Interviewer: What is the target?

Designer: A bacterial protein containing an ABC transporter domain.

Interviewer: Here is the target sequence: MLPFRRKIGFVFQEGALFDSMTVGENVAYRLREDRVAEEEIESRVLEVLRFVELEHTVDMLPSELSGGMKRRVSIARALINQPTIVLYDSPTAGLDPVTSQTIIRLILRLRDVYGVTALLATHRLQDGFALANFHFDPETKRVVPNSQNGNGAAATNAARTRFLVYRDGGIYFEGEPGEIACSEDPYLKRFLT

And the starting binder: RRFINILLNIDGNTIIVVVDIDSDDPEARRRLAERVYEKLAPYVPEDRREDLREIIRWVLRNY

Here is the predicted structure of the unmutated complex.
Amino acid sequence: MLPFRRKIGFVFQEGALFDSMTVGENVAYRLREDRVAEEEIESRVLEVLRFVELEHTVDMLPSELSGGMKRRVSIARALINQPTIVLYDSPTAGLDPVTSQTIIRLILRLRDVYGVTALLATHRLQDGFALANFHFDPETKRVVPNSQNGNGAAATNAARTRFLVYRDGGIYFEGEPGEIACSEDPYLKRFLT
Amino acid sequence: RRFINILLNIDGNTIIVVVDIDSDDPEARRRLAERVYEKLAPYVPEDRREDLREIIRWVLRNY
Repeated sequence: MLPFRRKIGFVFQEGALFDSMTVGENVAYRLREDRVAEEEIESRVLEVLRFVELEHTVDMLPSELSGGMKRRVSIARALINQPTIVLYDSPTAGLDPVTSQTIIRLILRLRDVYGVTALLATHRLQDGFALANFHFDPETKRVVPNSQNGNGAAATNAARTRFLVYRDGGIYFEGEPGEIACSEDPYLKRFLT
Repeated sequence: RRFINILLNIDGNTIIVVVDIDSDDPEARRRLAERVYEKLAPYVPEDRREDLREIIRWVLRNY
């Protein structure tokens, strides 16, 4: 018998909310399958909705939400079981730039403040660079660069960033992002533009 | 002809994986997912590795 198993959080591109259920019912779904007491469900649902700043939507239907709000509800649903790893499937797809920044900020906050491992699947390499080159500053509540810009402390994050390219089922390149930036290989240059 | 970017971020490590998806064959994608998993597994604690494997399989099956 497994003594304890952490659950994977999934944030799907389209939100994948049940249209016939309220926000609260969507977020609570897995807890109800597990027969958690209703008082505990209500408390946990409001807590994760507060985290995504949507507690006021608990009785709304998904059709009443913007795309960015649906994405944040989907994040809250993914968090209800207290996962240590979350997959974000194309988390900024179809969103305007301002809303996309809000979603990235939330992902960074989960990573940097709550220790949640982030795995992104995306066609937008820029979102990957946001996670690689930026962090959430809990004092200012803003996304800030990992570089020496701003405070002069040497950051080692660039040395901890690895880039892997798979082609034809195998590794084509492995190294630091700077090695790709200086590469003369036409194939690798495609990823920089 | 699709590229999918998989980014794993844990404990200050960032691993960006670009996959040039050149086959719709499910078995080829499953083998690729296992190879990507094997490369990424050392970066995560042992108790999260099976979860990581399932996520990578899902991504490469669905893209």

Where do they meet?

Designer: Binder strands 1 and 2 pair with the target's strands around A118–T122 and R162–Y166. Binder helix 1 lies near the target's Y166, and helix 2 covers its I8, F10, I85 and L87. Nothing here has been made or measured, so every structure and outcome is a prediction.

Interviewer: How does the binder mutation D20T compare with the starting baseline?

Designer: It underperforms in silico. In strand 2, threonine keeps aspartate's backbone pairing with the target's Y166 and its hydrogen bond to Y187. Binder I15 loses touch with target R162, but the contacts don't clearly explain the decline.

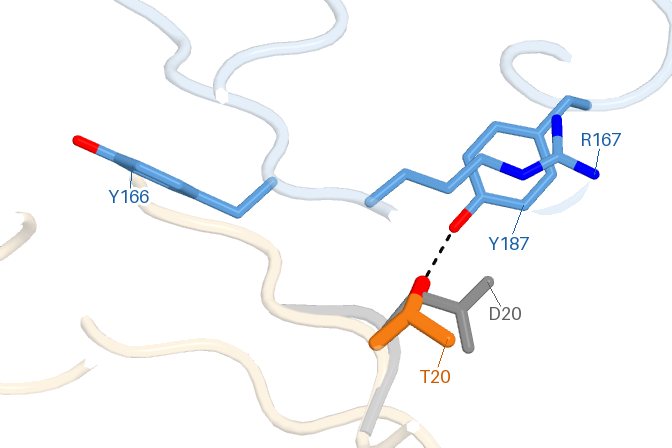
D20T near target Y166, R167 and Y187, with the old side chain gray, the new one orange and target residues blue. Only one of the repeated predictions is pictured each time, with dashes for its possible hydrogen bonds; only those that persist from model to model count as bonds in the text.

Interviewer: What about D51Q, in helix 2?

Designer: The score is about level. Glutamine still rests against the target's I8, and it also reaches I85 and hydrogen-bonds to the backbone of R5, without net benefit.

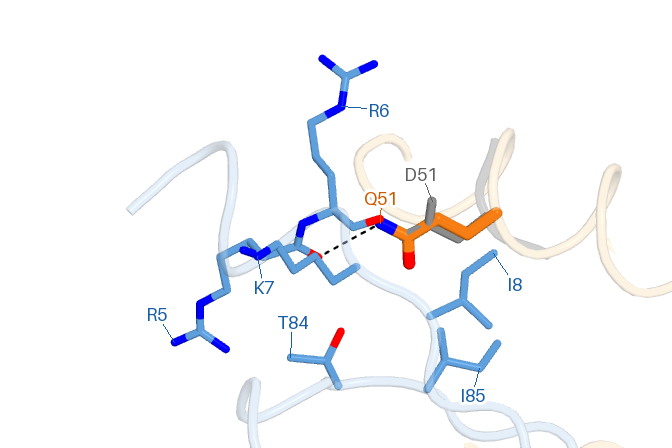
D51Q with target R5, I8 and I85 among the residues shown.

Interviewer: And W58N, further along that helix?

Designer: That mutant is expected to be a weaker binder. Tryptophan spreads across the target's F10, F12, L87 and D89, whereas asparagine makes no lasting contact. A small polar side chain probably leaves this largely hydrophobic patch uncovered.

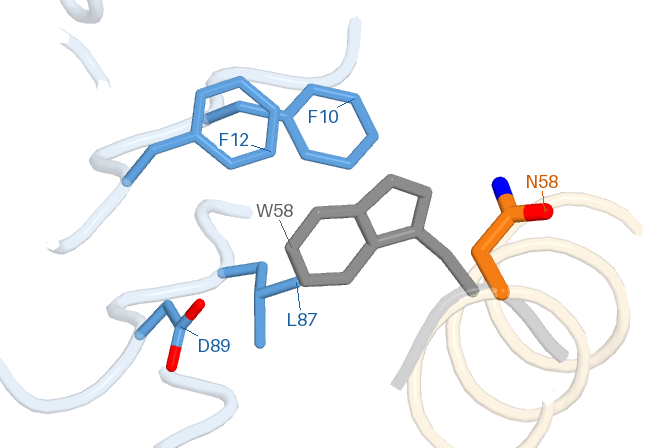
W58N beside target F10, F12, L87 and D89.

Interviewer: What does Y63W do at the C-terminus?

Designer: The modelled interface deteriorates. Tyrosine hydrogen-bonds to the target's D89 and S90 while lying against A121 and H123. Tryptophan keeps the latter contacts and adds T122, but the hydrogen bonds go, as does binder I4's packing. I infer that the hydroxyl matters more than extra ring area.

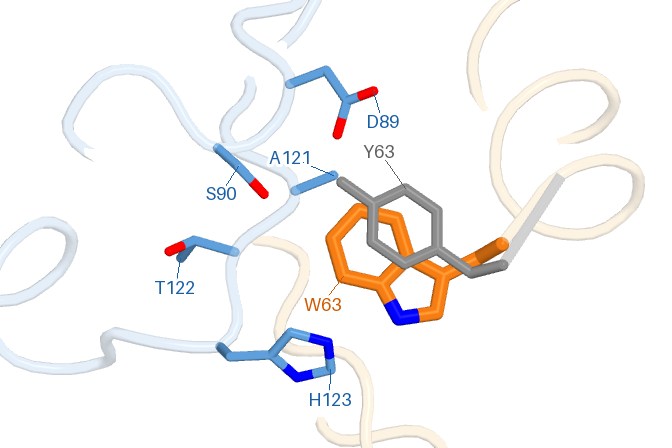
Y63W among target D89, S90, A121, T122 and H123.

Interviewer: How does I10E fare, in strand 1?

Designer: It makes little difference in silico. Isoleucine leans on the target's T117, and glutamate hydrogen-bonds to it instead. Threonine has both a methyl and a hydroxyl, which may be why either partner serves.

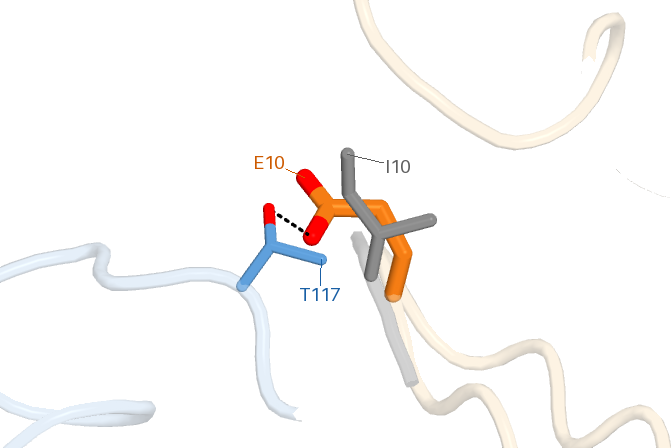
I10E next to target T117.

Interviewer: And G12I, in the loop between the strands?

Designer: It is far inferior by the score. Glycine only grazes the target's N157 and R160, and with isoleucine the binder has no reliable modelled placement, so there are no new contacts to interpret. A bulky hydrophobic group may suit this polar spot poorly, but that is a guess.

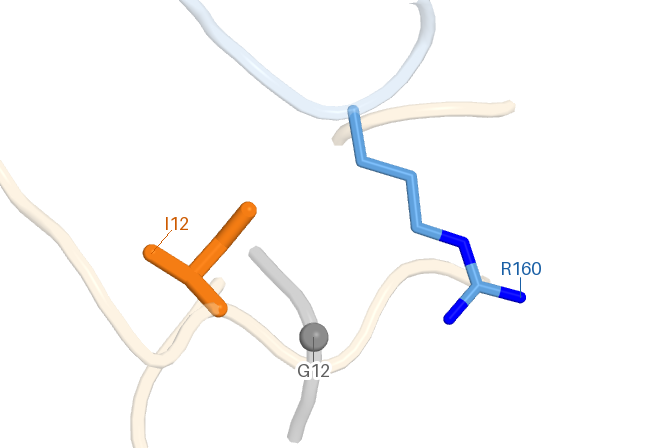
G12I, laid onto the earlier design's pose, near target R160.

Interviewer: What comes of L40I, in helix 1?

Designer: It is computed to be roughly neutral. Both isomers merely brush the target's L164, so the position seems peripheral.

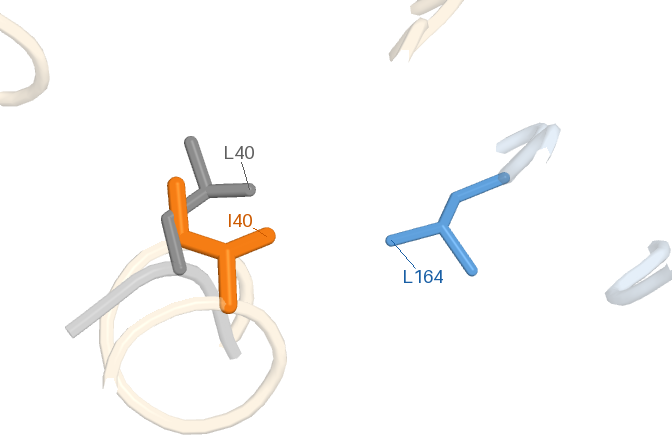
L40I near target L164.

Interviewer: And the same swap in strand 1, L7I?

Designer: It outperforms the baseline by a wide margin in silico, and replaces it. Both residues pair with the backbone of target L120 and nestle against L120 and G128. Elsewhere, binder N13 gains a hydrogen bond to target R160, while binder I15 leaves R162. Those shifts hardly explain so large a gain. Isoleucine's beta-branching favors strands, so it may steady the pairing.

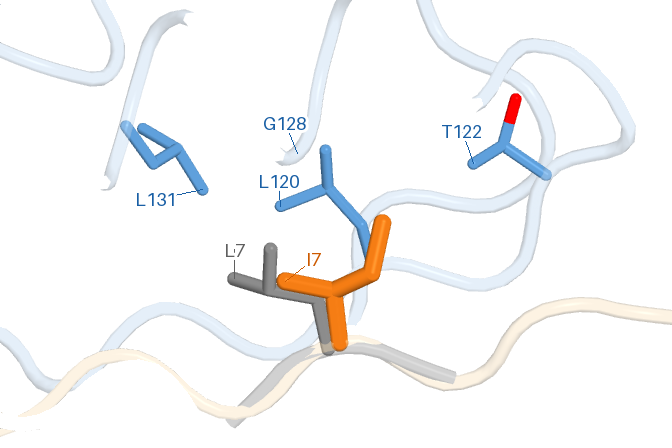
L7I with target L120, T122, G128 and L131.

Interviewer: What about the reverse swap nearby, I4L?

Designer: The modelled interface is about as good as before. The side chain shifts from the target's T122 to A121, apparently an even trade.

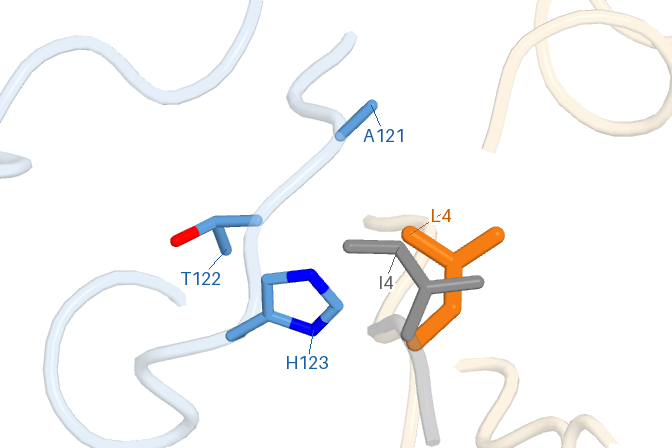
I4L beside target A121, T122 and H123.

Interviewer: How does G12T compare?

Designer: It ties with the L7I baseline by the score. Threonine hydrogen-bonds to the target's R160, which glycine scarcely reaches, while binder N13 gives up its own bond there. So glycine isn't essential. Threonine is branched like isoleucine, suggesting that size or polarity separates them, though the baselines also differ.

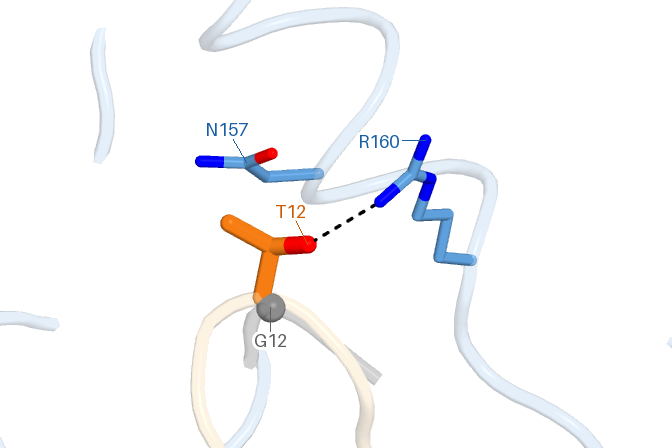
G12T near target N157 and R160.

Interviewer: What happens with I55M, in helix 2?

Designer: The modelled interface improves, and the mutation joins the baseline. Methionine keeps isoleucine's contacts with the target's I8, I85, L87 and L119 and extends to V86. Binder L8 also meets target L119. The longer, flexible chain plausibly fits this hydrophobic surface more closely.

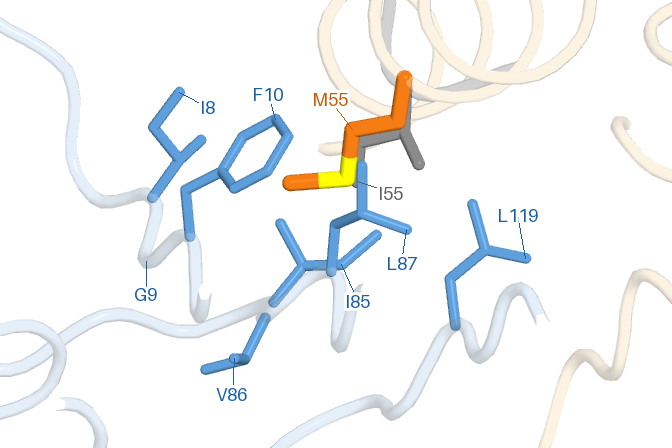
I55M against target I8, F10, I85, V86, L87 and L119.

Interviewer: And N9S, in strand 1?

Designer: This one is expected to be a stronger binder, so it is carried forward with L7I/I55M. Like asparagine, serine hydrogen-bonds to the target's R111, pairs with A118 and touches L131. The differences lie nearby: binder G12 takes over from D11 in backbone bonding to target R160, and binder T14 reaches target L131. Perhaps the smaller side chain lets the hairpin settle closer.

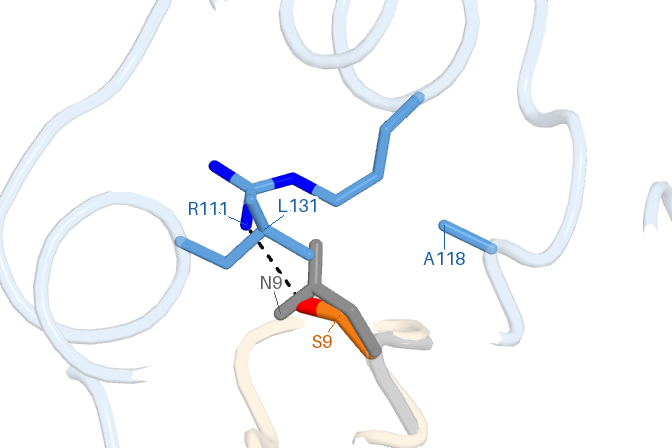
N9S with target R111, A118 and L131.

Interviewer: What does R35S do in helix 1?

Designer: It neither outperforms nor underperforms appreciably in silico. Arginine hydrogen-bonds to the backbone of target G169, while serine touches and hydrogen-bonds to Y166. One polar anchor seems to substitute for another.

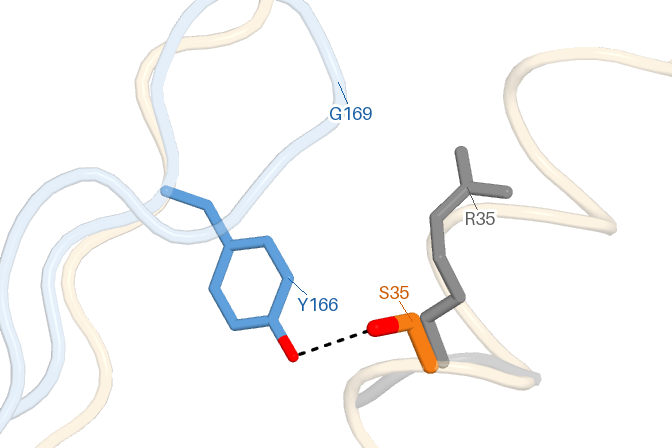
R35S near target Y166 and G169.

Interviewer: And D22N, in the loop after strand 2?

Designer: The score hardly moves. Aspartate sits near the target's D168, another negative charge, and asparagine turns that encounter into a hydrogen bond. The repulsion evidently costs little in the model.

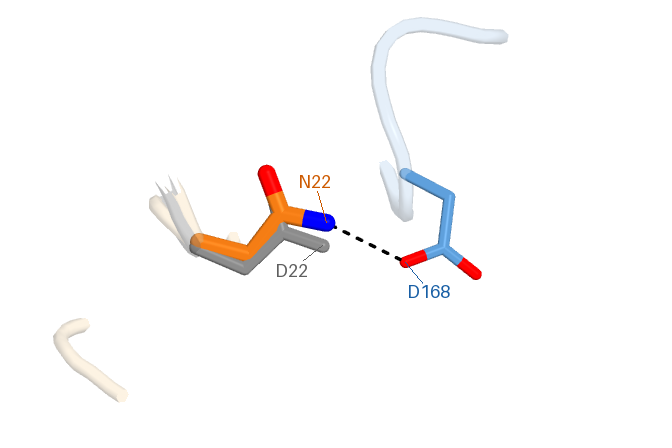
D22N beside target D168.

Interviewer: How about R35K?

Designer: Expected binding is essentially unchanged. Lysine preserves the positive charge and the hydrogen bond to target G169's backbone. As with serine here, binder D51 switches its salt bridge from target R5 to R6.

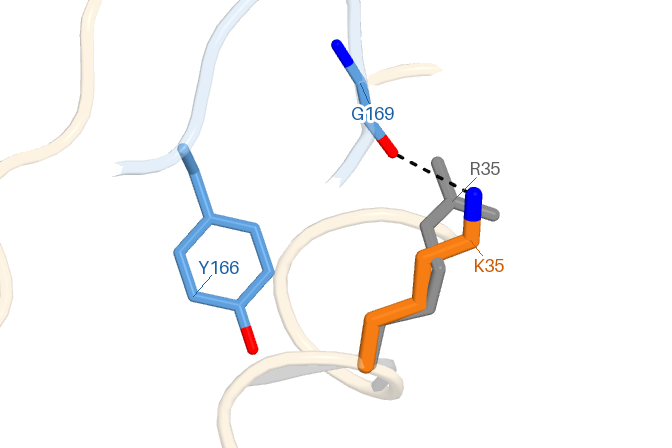
R35K with target Y166 and G169.

Interviewer: What is the result for D20G?

Designer: It is on a par with the baseline by the score. Glycine keeps the backbone pairing with target Y166 but loses the hydrogen bond to Y187. That bond therefore looks dispensable, and since threonine retains it yet fares worse on the starting design, it can't account for the outcomes here.

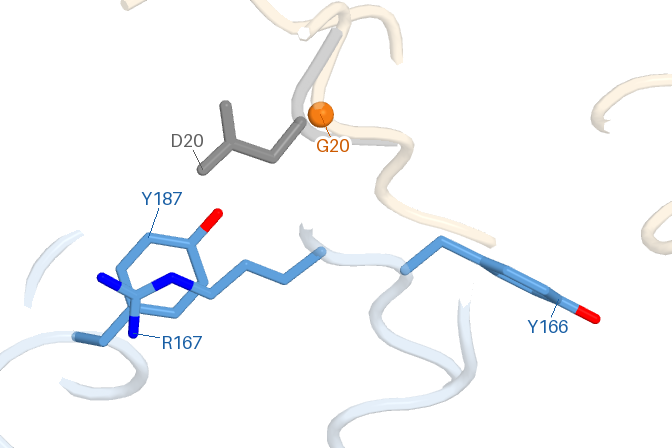
D20G near target Y166, R167 and Y187.

Interviewer: And V19E, in strand 2?

Designer: It is computed to be highly unfavorable. Valine has only slight contact with the target's Y166, and glutamate presses against it. However, binder D20 loses its backbone pairing with Y166, binder V18 leaves target F163, and binder G12 no longer pairs with target R160. Replacing a hydrophobic strand-former with a charge probably disturbs the whole strand.

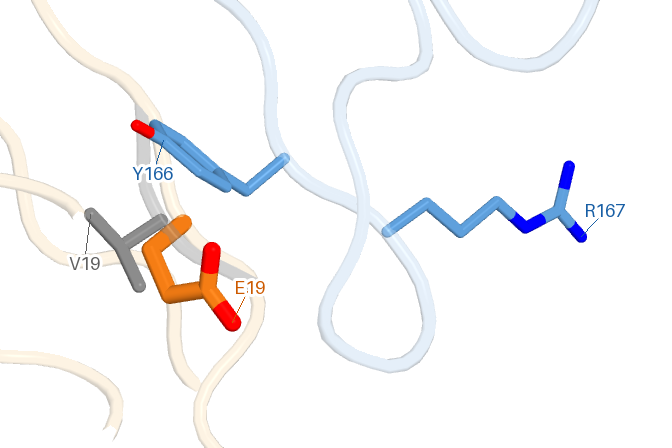
V19E beside target Y166 and R167.

Interviewer: Which design comes out best overall?

Designer: L7I/N9S/I55M, which is far superior to the start by the score and has a confidently modelled interface. Its sequence is: RRFINIILSIDGNTIIVVVDIDSDDPEARRRLAERVYEKLAPYVPEDRREDLREMIRWVLRNY

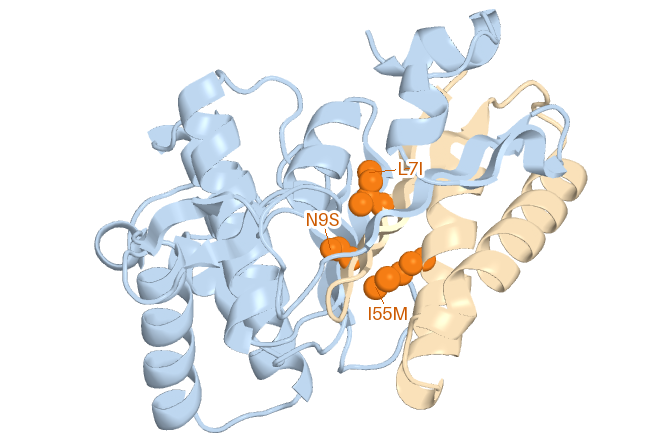
The final complex, with the target pale blue, the binder pale orange and side chains that differ from the start as orange spheres.

Interviewer: So what does this target want from a binder?

Designer: The predictions favor a hairpin whose backbone pairs with both target strands, through binder positions 5, 7 and 9 on one side and 14, 16, 18 and 20 on the other. They prefer isoleucine at 7, a small polar serine at 9 and valine over glutamate at 19. On helix 2, they favor methionine at 55 and a large aromatic at 58 to cover the target's hydrophobic patch around L87, followed by tyrosine at 63 to bond with target D89 and S90.

Binder positions 4, 10, 22, 35, 40 and 51 tolerate the substitutions tried, and new hydrogen bonds there bring no clear predicted gain. The changes to avoid are isoleucine at 12, glutamate at 19, threonine at 20, asparagine at 58 and tryptophan at 63.